User: The target is Fungal N-terminal domain-containing protein, from Sordariales.

Target sequence: MADPLSVGASLLAFIGLADRIIRLSKYCIDGLKDAPSDFRMIHGEVSSLRTIVDDLTGIDQLSLFAKGGPLEACYRCLSNLEGLLPTDASQGQGQGHRRRLTIAELAWPLKQNKARKLLAELSQHKATLLLMMSGDIM

Starting minibinder: NPRERKRRKLMRIYEQLASQYQDLLEMAKEVRAAAKDDDDDDDDDDDNEEIIAVLEDMLRNNMRQLDDLEAQIDALEQ

Predicted structure:
């Protein structure tokens, strides 16, 4: 029985996805001369979220994984964000990673509006997650 | 000691959000400086307006969470 985010294993998948996005966004920030601000915004927001969710692993509060809750919403936003980032940049194999950075830079104007909408959604869901963590523990 | 454990977790989250708040402020200053470089703040309706709106939303969310965390940390210290 494999639910997307309803069980403890889903928390590890969440953190893995966040880590990939952090690595991909940092790759673009470091590799592009004038990287769009969007990558720094993504990197910072996902890093913040990763830190918050890492505390959930330590608490072991399975009730926060409720279906339709903010954790599931964050995961969905992260999955969509990952789809916008350059996937080949993650491995750095001597196979023209500079070319892939150039392609990602050229494609970004087509993706940036969707990325910005996802960032705004993610920020809102992160705020809801923090409220639930704070309120439910009271 | 569950109160101390919760307090330390909230402090860790607070510190991360405070750091992010400063980063967002710097990005907003950079974007606004670029827009002001020519005219005043009202010069165009391009991606700069959209980036600023997203940054302001993120700053607003972040500040609200910092305020909420401060209140909860204070309550745990009573």
């Amino acid at each position: 029985m494999a639910d997307p985010l309803s069980v403890g294993a889903s928390l590890l998948a969440f953190i893995g996805l966040a880590d990939r996005i952090i690595r991909l966004s940092k790759y673009c920030i470091d590799g592009l001369k004038d990287a769009p601000s969007d990558f720094r915004m993504i990197h910072g927001e996902v890093s913040s979220l990763r830190t918050i969710v890492d505390d959930l692993t330590g608490i072991d509060q399975l009730s926060l994984f409720a279906k339709g809750g903010p954790l599931e919403a964050c995961y969905r936003c992260l999955s969509n964000l990952e789809g916008l980032l350059p996937t080949d940049a993650s491995q750095g194999q001597g196979q023209g990673h500079r070319r892939r950075l150039t392609i990602a830079e050229l494609a970004w104007p087509l993706k940036q509006n969707k990325a910005r909408k996802l960032l705004a959604e993610l920020s809102q869901h992160k705020a809801t997650l923090l409220l639930m963590m704070s309120g439910d523990i009271m | 000691n569950p109160r101390e454990r919760k307090r330390r977790k909230l402090m860790r989250i607070y510190e991360q959000l405070a750091s992010q708040y400063q980063d967002l402020l710097e990005m907003a200053k950079e974007v606004r400086a670029a827009a002001k470089d020519d005219d005043d703040d009202d010069d165009d309706d391009d991606d700069n307006e959209e980036i600023i709106a997203v940054l302001e939303d993120m700053l607003r969310n972040n500040m609200r969470q910092l305020d909420d965390l401060e209140a909860q940390i204070d309550a745990l210290e009573q």

Advisor: All structures and outcomes here are computed predictions, with nothing measured by experiment.

User: What do the binder swaps M27I, E50D and I51K do together?

Advisor: Computed binding goes up sharply, making this the baseline. On the binder's second helix, K51 keeps the old packing against target R116, despite their like charges, and adds a hydrogen bond to target S37. The shorter D50 gives up a salt bridge to target R116. On the first helix, I27 covers target R40 and M41 as methionine did. No single swap can take the credit.

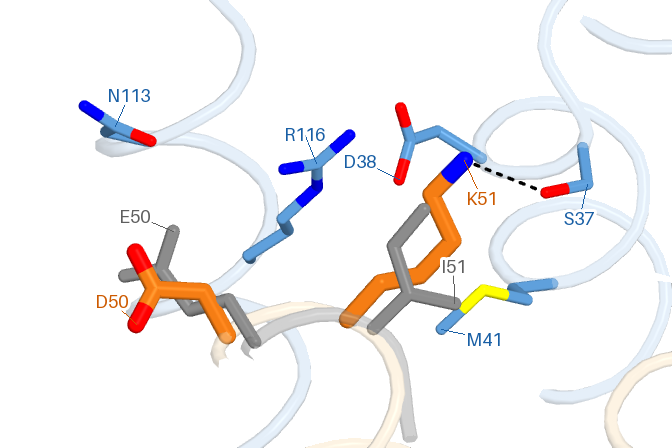
Binder swaps I51K and E50D, old side chains gray and new ones orange, with target S37, N113 and R116 in blue. Throughout, dashed lines are the polar contacts of just the one model drawn; the description keeps to bonds found in a majority of the models.

User: What about E30H on the first helix?

Advisor: It ranks far lower, so E30 stays. The glutamate forms a salt bridge with target R40, whereas the histidine variant cannot be placed reliably. A mostly neutral ring is probably a poor substitute for that negative charge.

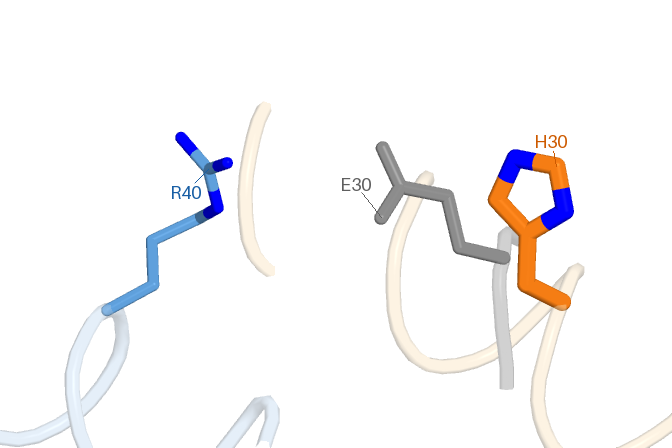
Binder swap E30H beside target R40.

User: How do I27V, D47N and L55M fare?

Advisor: They are predicted to be very harmful and are dropped. The smaller V27 still reaches target R40 but loses M41. On the second helix, D47 has a hydrogen bond to target Q112 and a salt bridge to R116; neutral N47 offers only a backbone hydrogen bond to that arginine. M55, like leucine, rests on target M41.

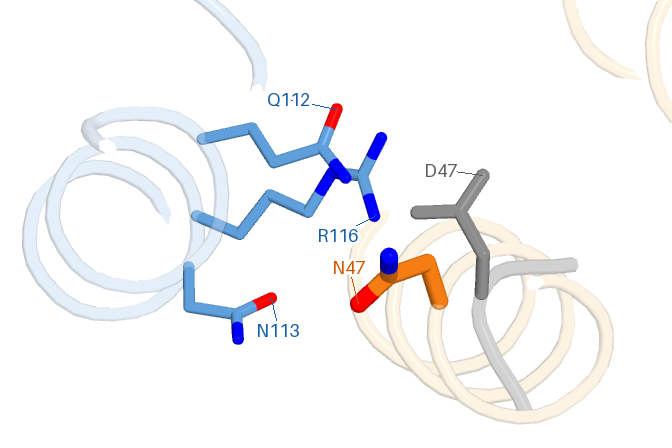
Binder swap D47N near target Q112, N113 and R116.

User: And V54T, M58L and N62D, all on the second helix?

Advisor: Computed binding goes down steeply, and the baseline stands. There, V54 lies against target M41 and R116, M58 meets target E45, and N62 grazes target K126. The variant has no dependable placement, so it is only a guess that threonine's hydroxyl suits this packing site poorly.

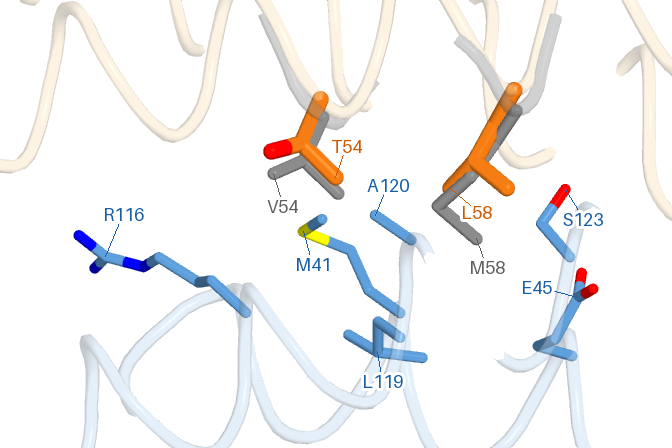
Binder swaps V54T and M58L, overlaid on the baseline pose, with target M41, E45 and R116.

User: What happens with L17W, D50E and N62D?

Advisor: This trial ranks far lower and is discarded. The original side chains make only glancing contacts: L17 with target S48, K126 and L130, D50 with target N113, and N62 with target K126. Tryptophan may be too bulky, but the variant's position is too uncertain to tell.

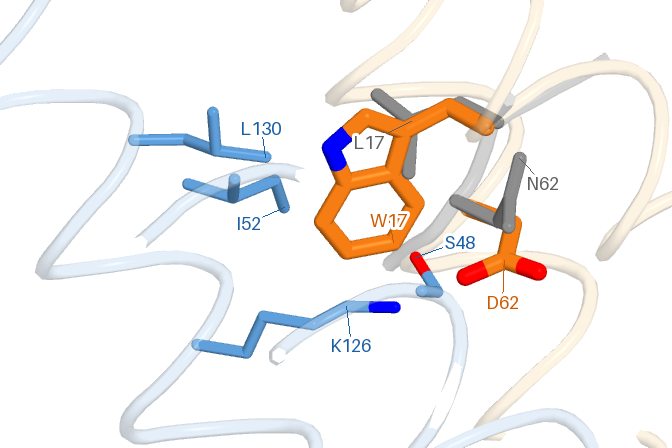
Binder swaps L17W and N62D, overlaid on the baseline pose, with target S48, K126 and L130.

User: What about K9L, D47M and D50W?

Advisor: The set is predicted to be harmful, so none is kept. On the first helix, L9 retains lysine's contact with target D55 and adds I59. M47 trades aspartate's side-chain bonds for packing on target Q112 and a backbone hydrogen bond to R116, while W50 finds no lasting partner.

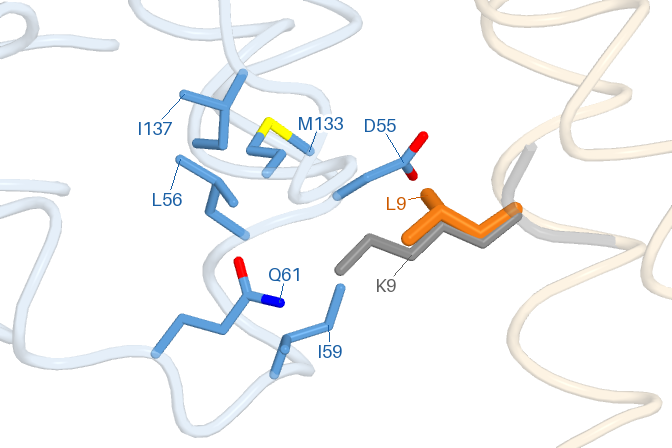
Binder swap K9L near target D55 and I59.

User: What does V54E do alone?

Advisor: Computed binding goes down a long way, and valine stays. Its packing against target M41 and R116 gives way to a complex with no clear arrangement. Although that arginine might seem to invite an acid, the site apparently prefers a nonpolar surface.

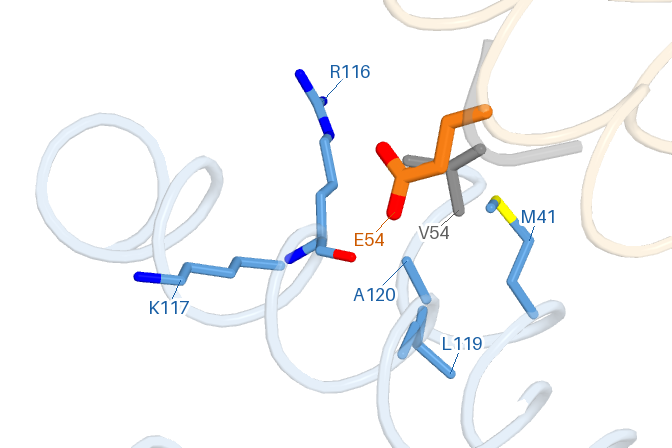
Binder swap V54E, overlaid on the baseline pose, with target M41, R116 and L119.

User: How about Q16N, E30P and L55F?

Advisor: They rank far lower and are left behind. In the baseline, Q16 lies against target S48 and T51, E30 pairs with target R40, and L55 touches target M41. The new contacts cannot be trusted. Proline removes a charge and tends to break helices, making it a plausible but unproven cause.

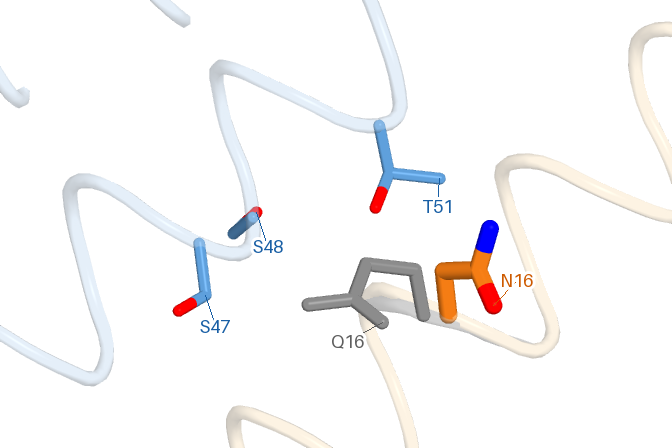
Binder swap Q16N beside target S47, S48 and T51.

User: And A71R on the second helix?

Advisor: It ranks far higher and joins the baseline. Neither alanine nor arginine touches the target consistently here. Elsewhere, binder Q16 gains packing against target S47, but the contacts do not explain so large a change.

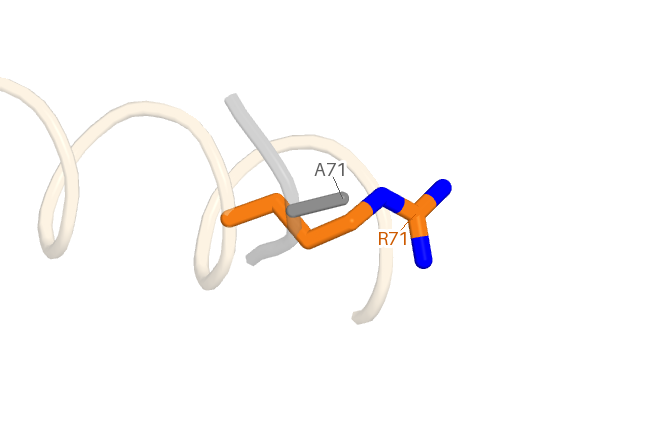
Binder swap A71R, with no target residue close enough to draw.

User: What does I27D do?

Advisor: It is predicted to be very harmful, so I27 remains. Aspartate replaces packing on target R40 and M41 with a salt bridge to R40, while binder E30 loses its own bridge. The two acids may compete for one arginine, leaving the methionine less covered. New contacts with target T51 and D55 do not compensate.

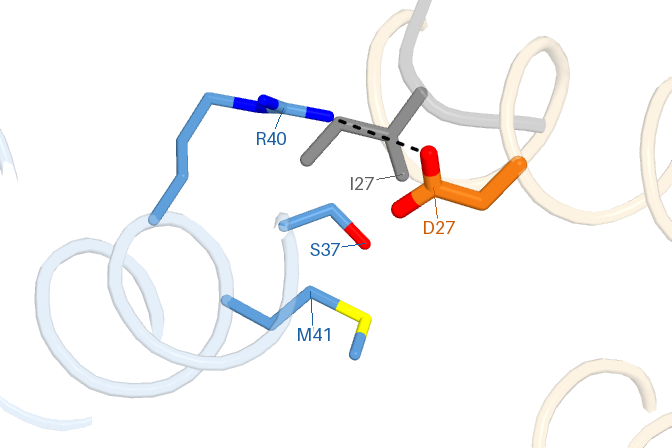
Binder swap I27D with target S37, R40 and M41.

User: What about R12K, L17A and E30G on the first helix?

Advisor: Computed binding goes down heavily, leaving the baseline unchanged. R12 and E30 have salt bridges to target D55 and R40, respectively, and L17 makes only light contacts. No reliable complex emerges for the variant. Glycine cannot keep the bridge and may loosen the helix, though the other swaps could contribute.

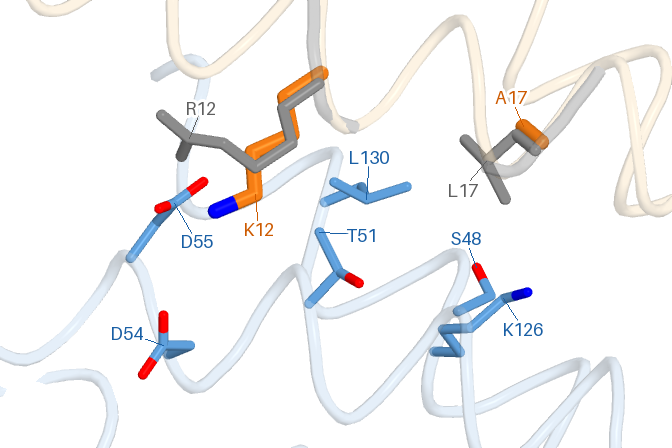
Binder swaps R12K and L17A with target S48, D55, K126 and L130.

User: And E15R?

Advisor: It is predicted to be harmless, ranking about the same, and is not adopted. Neither side chain at this first-helix position has a steady target partner, which probably explains why reversing the charge matters little.

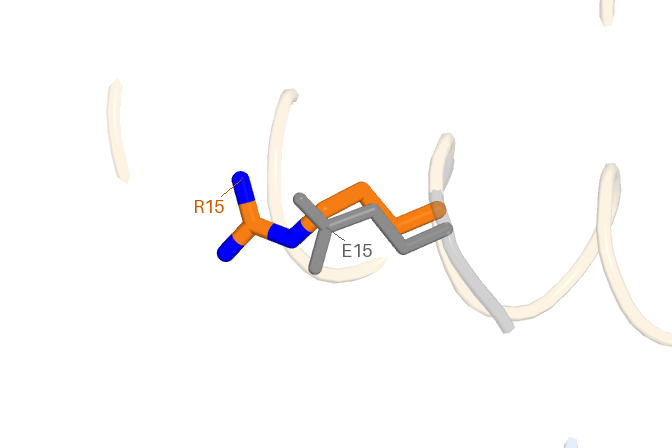
Binder swap E15R, with no target residue near enough to show.

User: How do D47Q, D57L and E77D fare?

Advisor: Computed binding goes up, and all three enter the baseline. On the second helix, D57 only brushes target S123, whereas L57 packs against target A120 and Q124. Binder N61 also gains a hydrogen bond to that glutamine. Q47 loses the bond to target Q112 and just grazes R116, and position 77 stays out of contact. Leucine's packing is a likely contributor, but it is not tested alone.

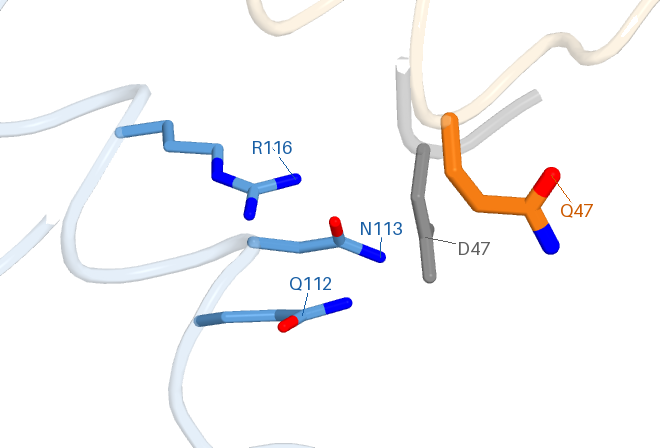
Binder swap D47Q near target Q112, N113 and R116.

User: What about Q16E, E30S and M58F?

Advisor: Together they rank far lower, and none is carried forward. In the baseline, Q16 sits against target S47, S48 and T51, E30 bridges to target R40, and M58 lies on target E45 and L119. The variant settles into no trustworthy position, so its contacts are unknown. Serine lacks the charge for the bridge, and a rigid ring may fit less easily than flexible methionine, but the effects cannot be separated.

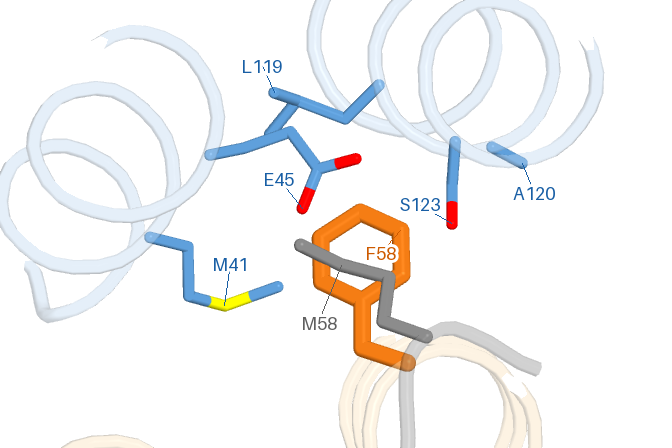
Binder swap M58F with target M41, E45, L119 and S123.

User: What happens with K51T, V54F and Q72M?

Advisor: The design ranks about level, so the baseline holds. T51 hydrogen-bonds to target R116 in place of S37. The larger F54 extends valine's contact with target R116 to M41 and L119, and M72 meets target S134 as glutamine does. Contacts with target S123 grow, but binder L57 loses its packing and binder I27 leaves target S37, so gains and losses may cancel.

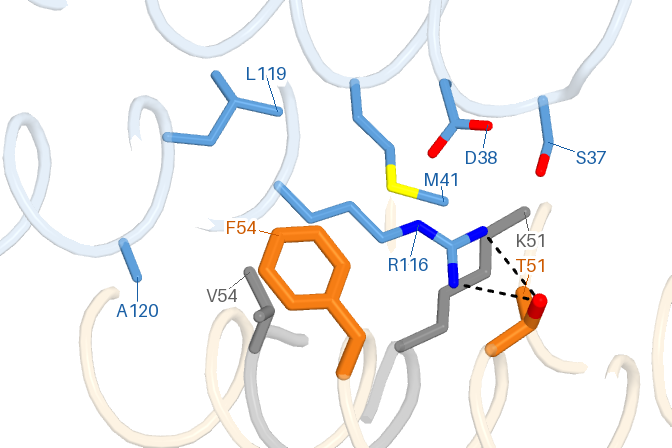
Binder swaps K51T and V54F with target S37, M41, R116 and L119.

User: How do I13L, Q20R and E30D, on the first helix, compare with the baseline?

Advisor: They are predicted to be very harmful and are set aside. Q20 hydrogen-bonds to target E45, S48 and K126. R20 replaces that network with packing and a salt bridge to target E45, while bringing a positive charge close to target K126. Where I13 rests on target I52 and D55, L13 only skims target D55 and L130. D30 keeps the bridge to target R40, so the lost hydrogen bonds and looser packing seem the likelier causes, though no swap is isolated.

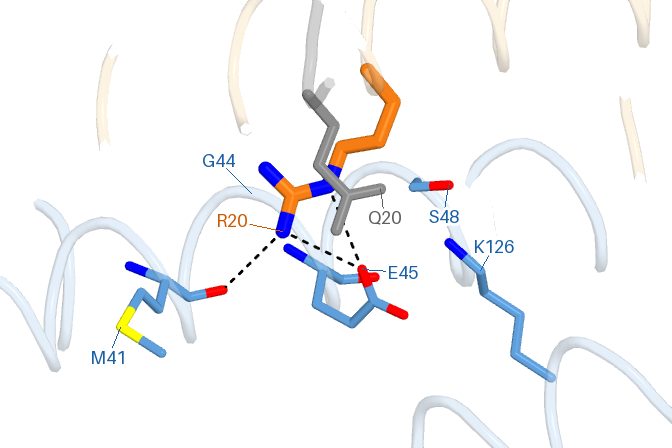
Binder swap Q20R with target G44, E45, S48 and K126.

User: Which design ranks highest overall?

Advisor: The baseline carrying M27I, D47Q, E50D, I51K, D57L, A71R and E77D. It ranks far higher than the start, and its interface is predicted with confidence.

Final sequence: NPRERKRRKLMRIYEQLASQYQDLLEIAKEVRAAAKDDDDDDDDDDQNEDKIAVLELMLRNNMRQLDDLERQIDALDQ

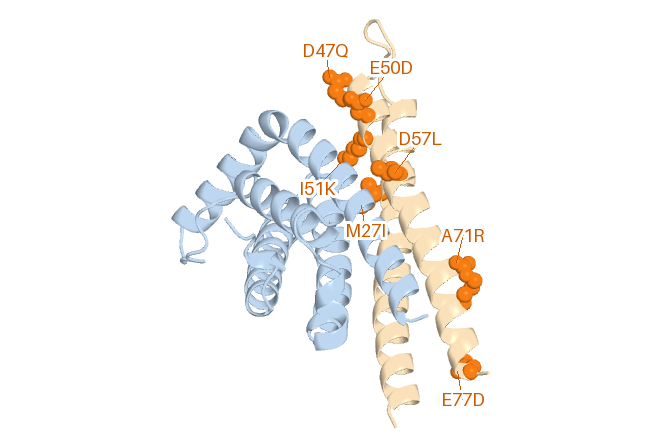
The whole final complex, with the target pale blue, the binder pale orange and the side chains that differ from the start as orange spheres.

User: What does this target want from a binder?

Advisor: On the binder's first helix, the predictions favor an acid at position 30 to pair with target R40, and a nonpolar side chain at 27 large enough to reach target M41. Single swaps support both preferences. The rest of that face is supported only by contacts and grouped swaps: Q20 hydrogen-bonds to target E45, S48 and K126, Q16 lies across target S47, S48 and T51, I13 covers target I52, and R12 bridges to target D55.

On the second helix, they favor nonpolar side chains, with V54 against target R116, L55 against target M41, L57 against target A120 and Q124, and M58 against target E45 and L119. Polar groups flank these, K51 bonding to target S37 and N61 to target S123 and Q124. Arginine at 71 is also favored, for reasons the contacts leave open.

The predictions argue against acids at binder positions 27 and 54, even with a target arginine nearby, and against removing the charge at 30. Less certainly, they disfavor arginine at 20, where neutral glutamine can bond to both an acidic and a basic neighbor on the target.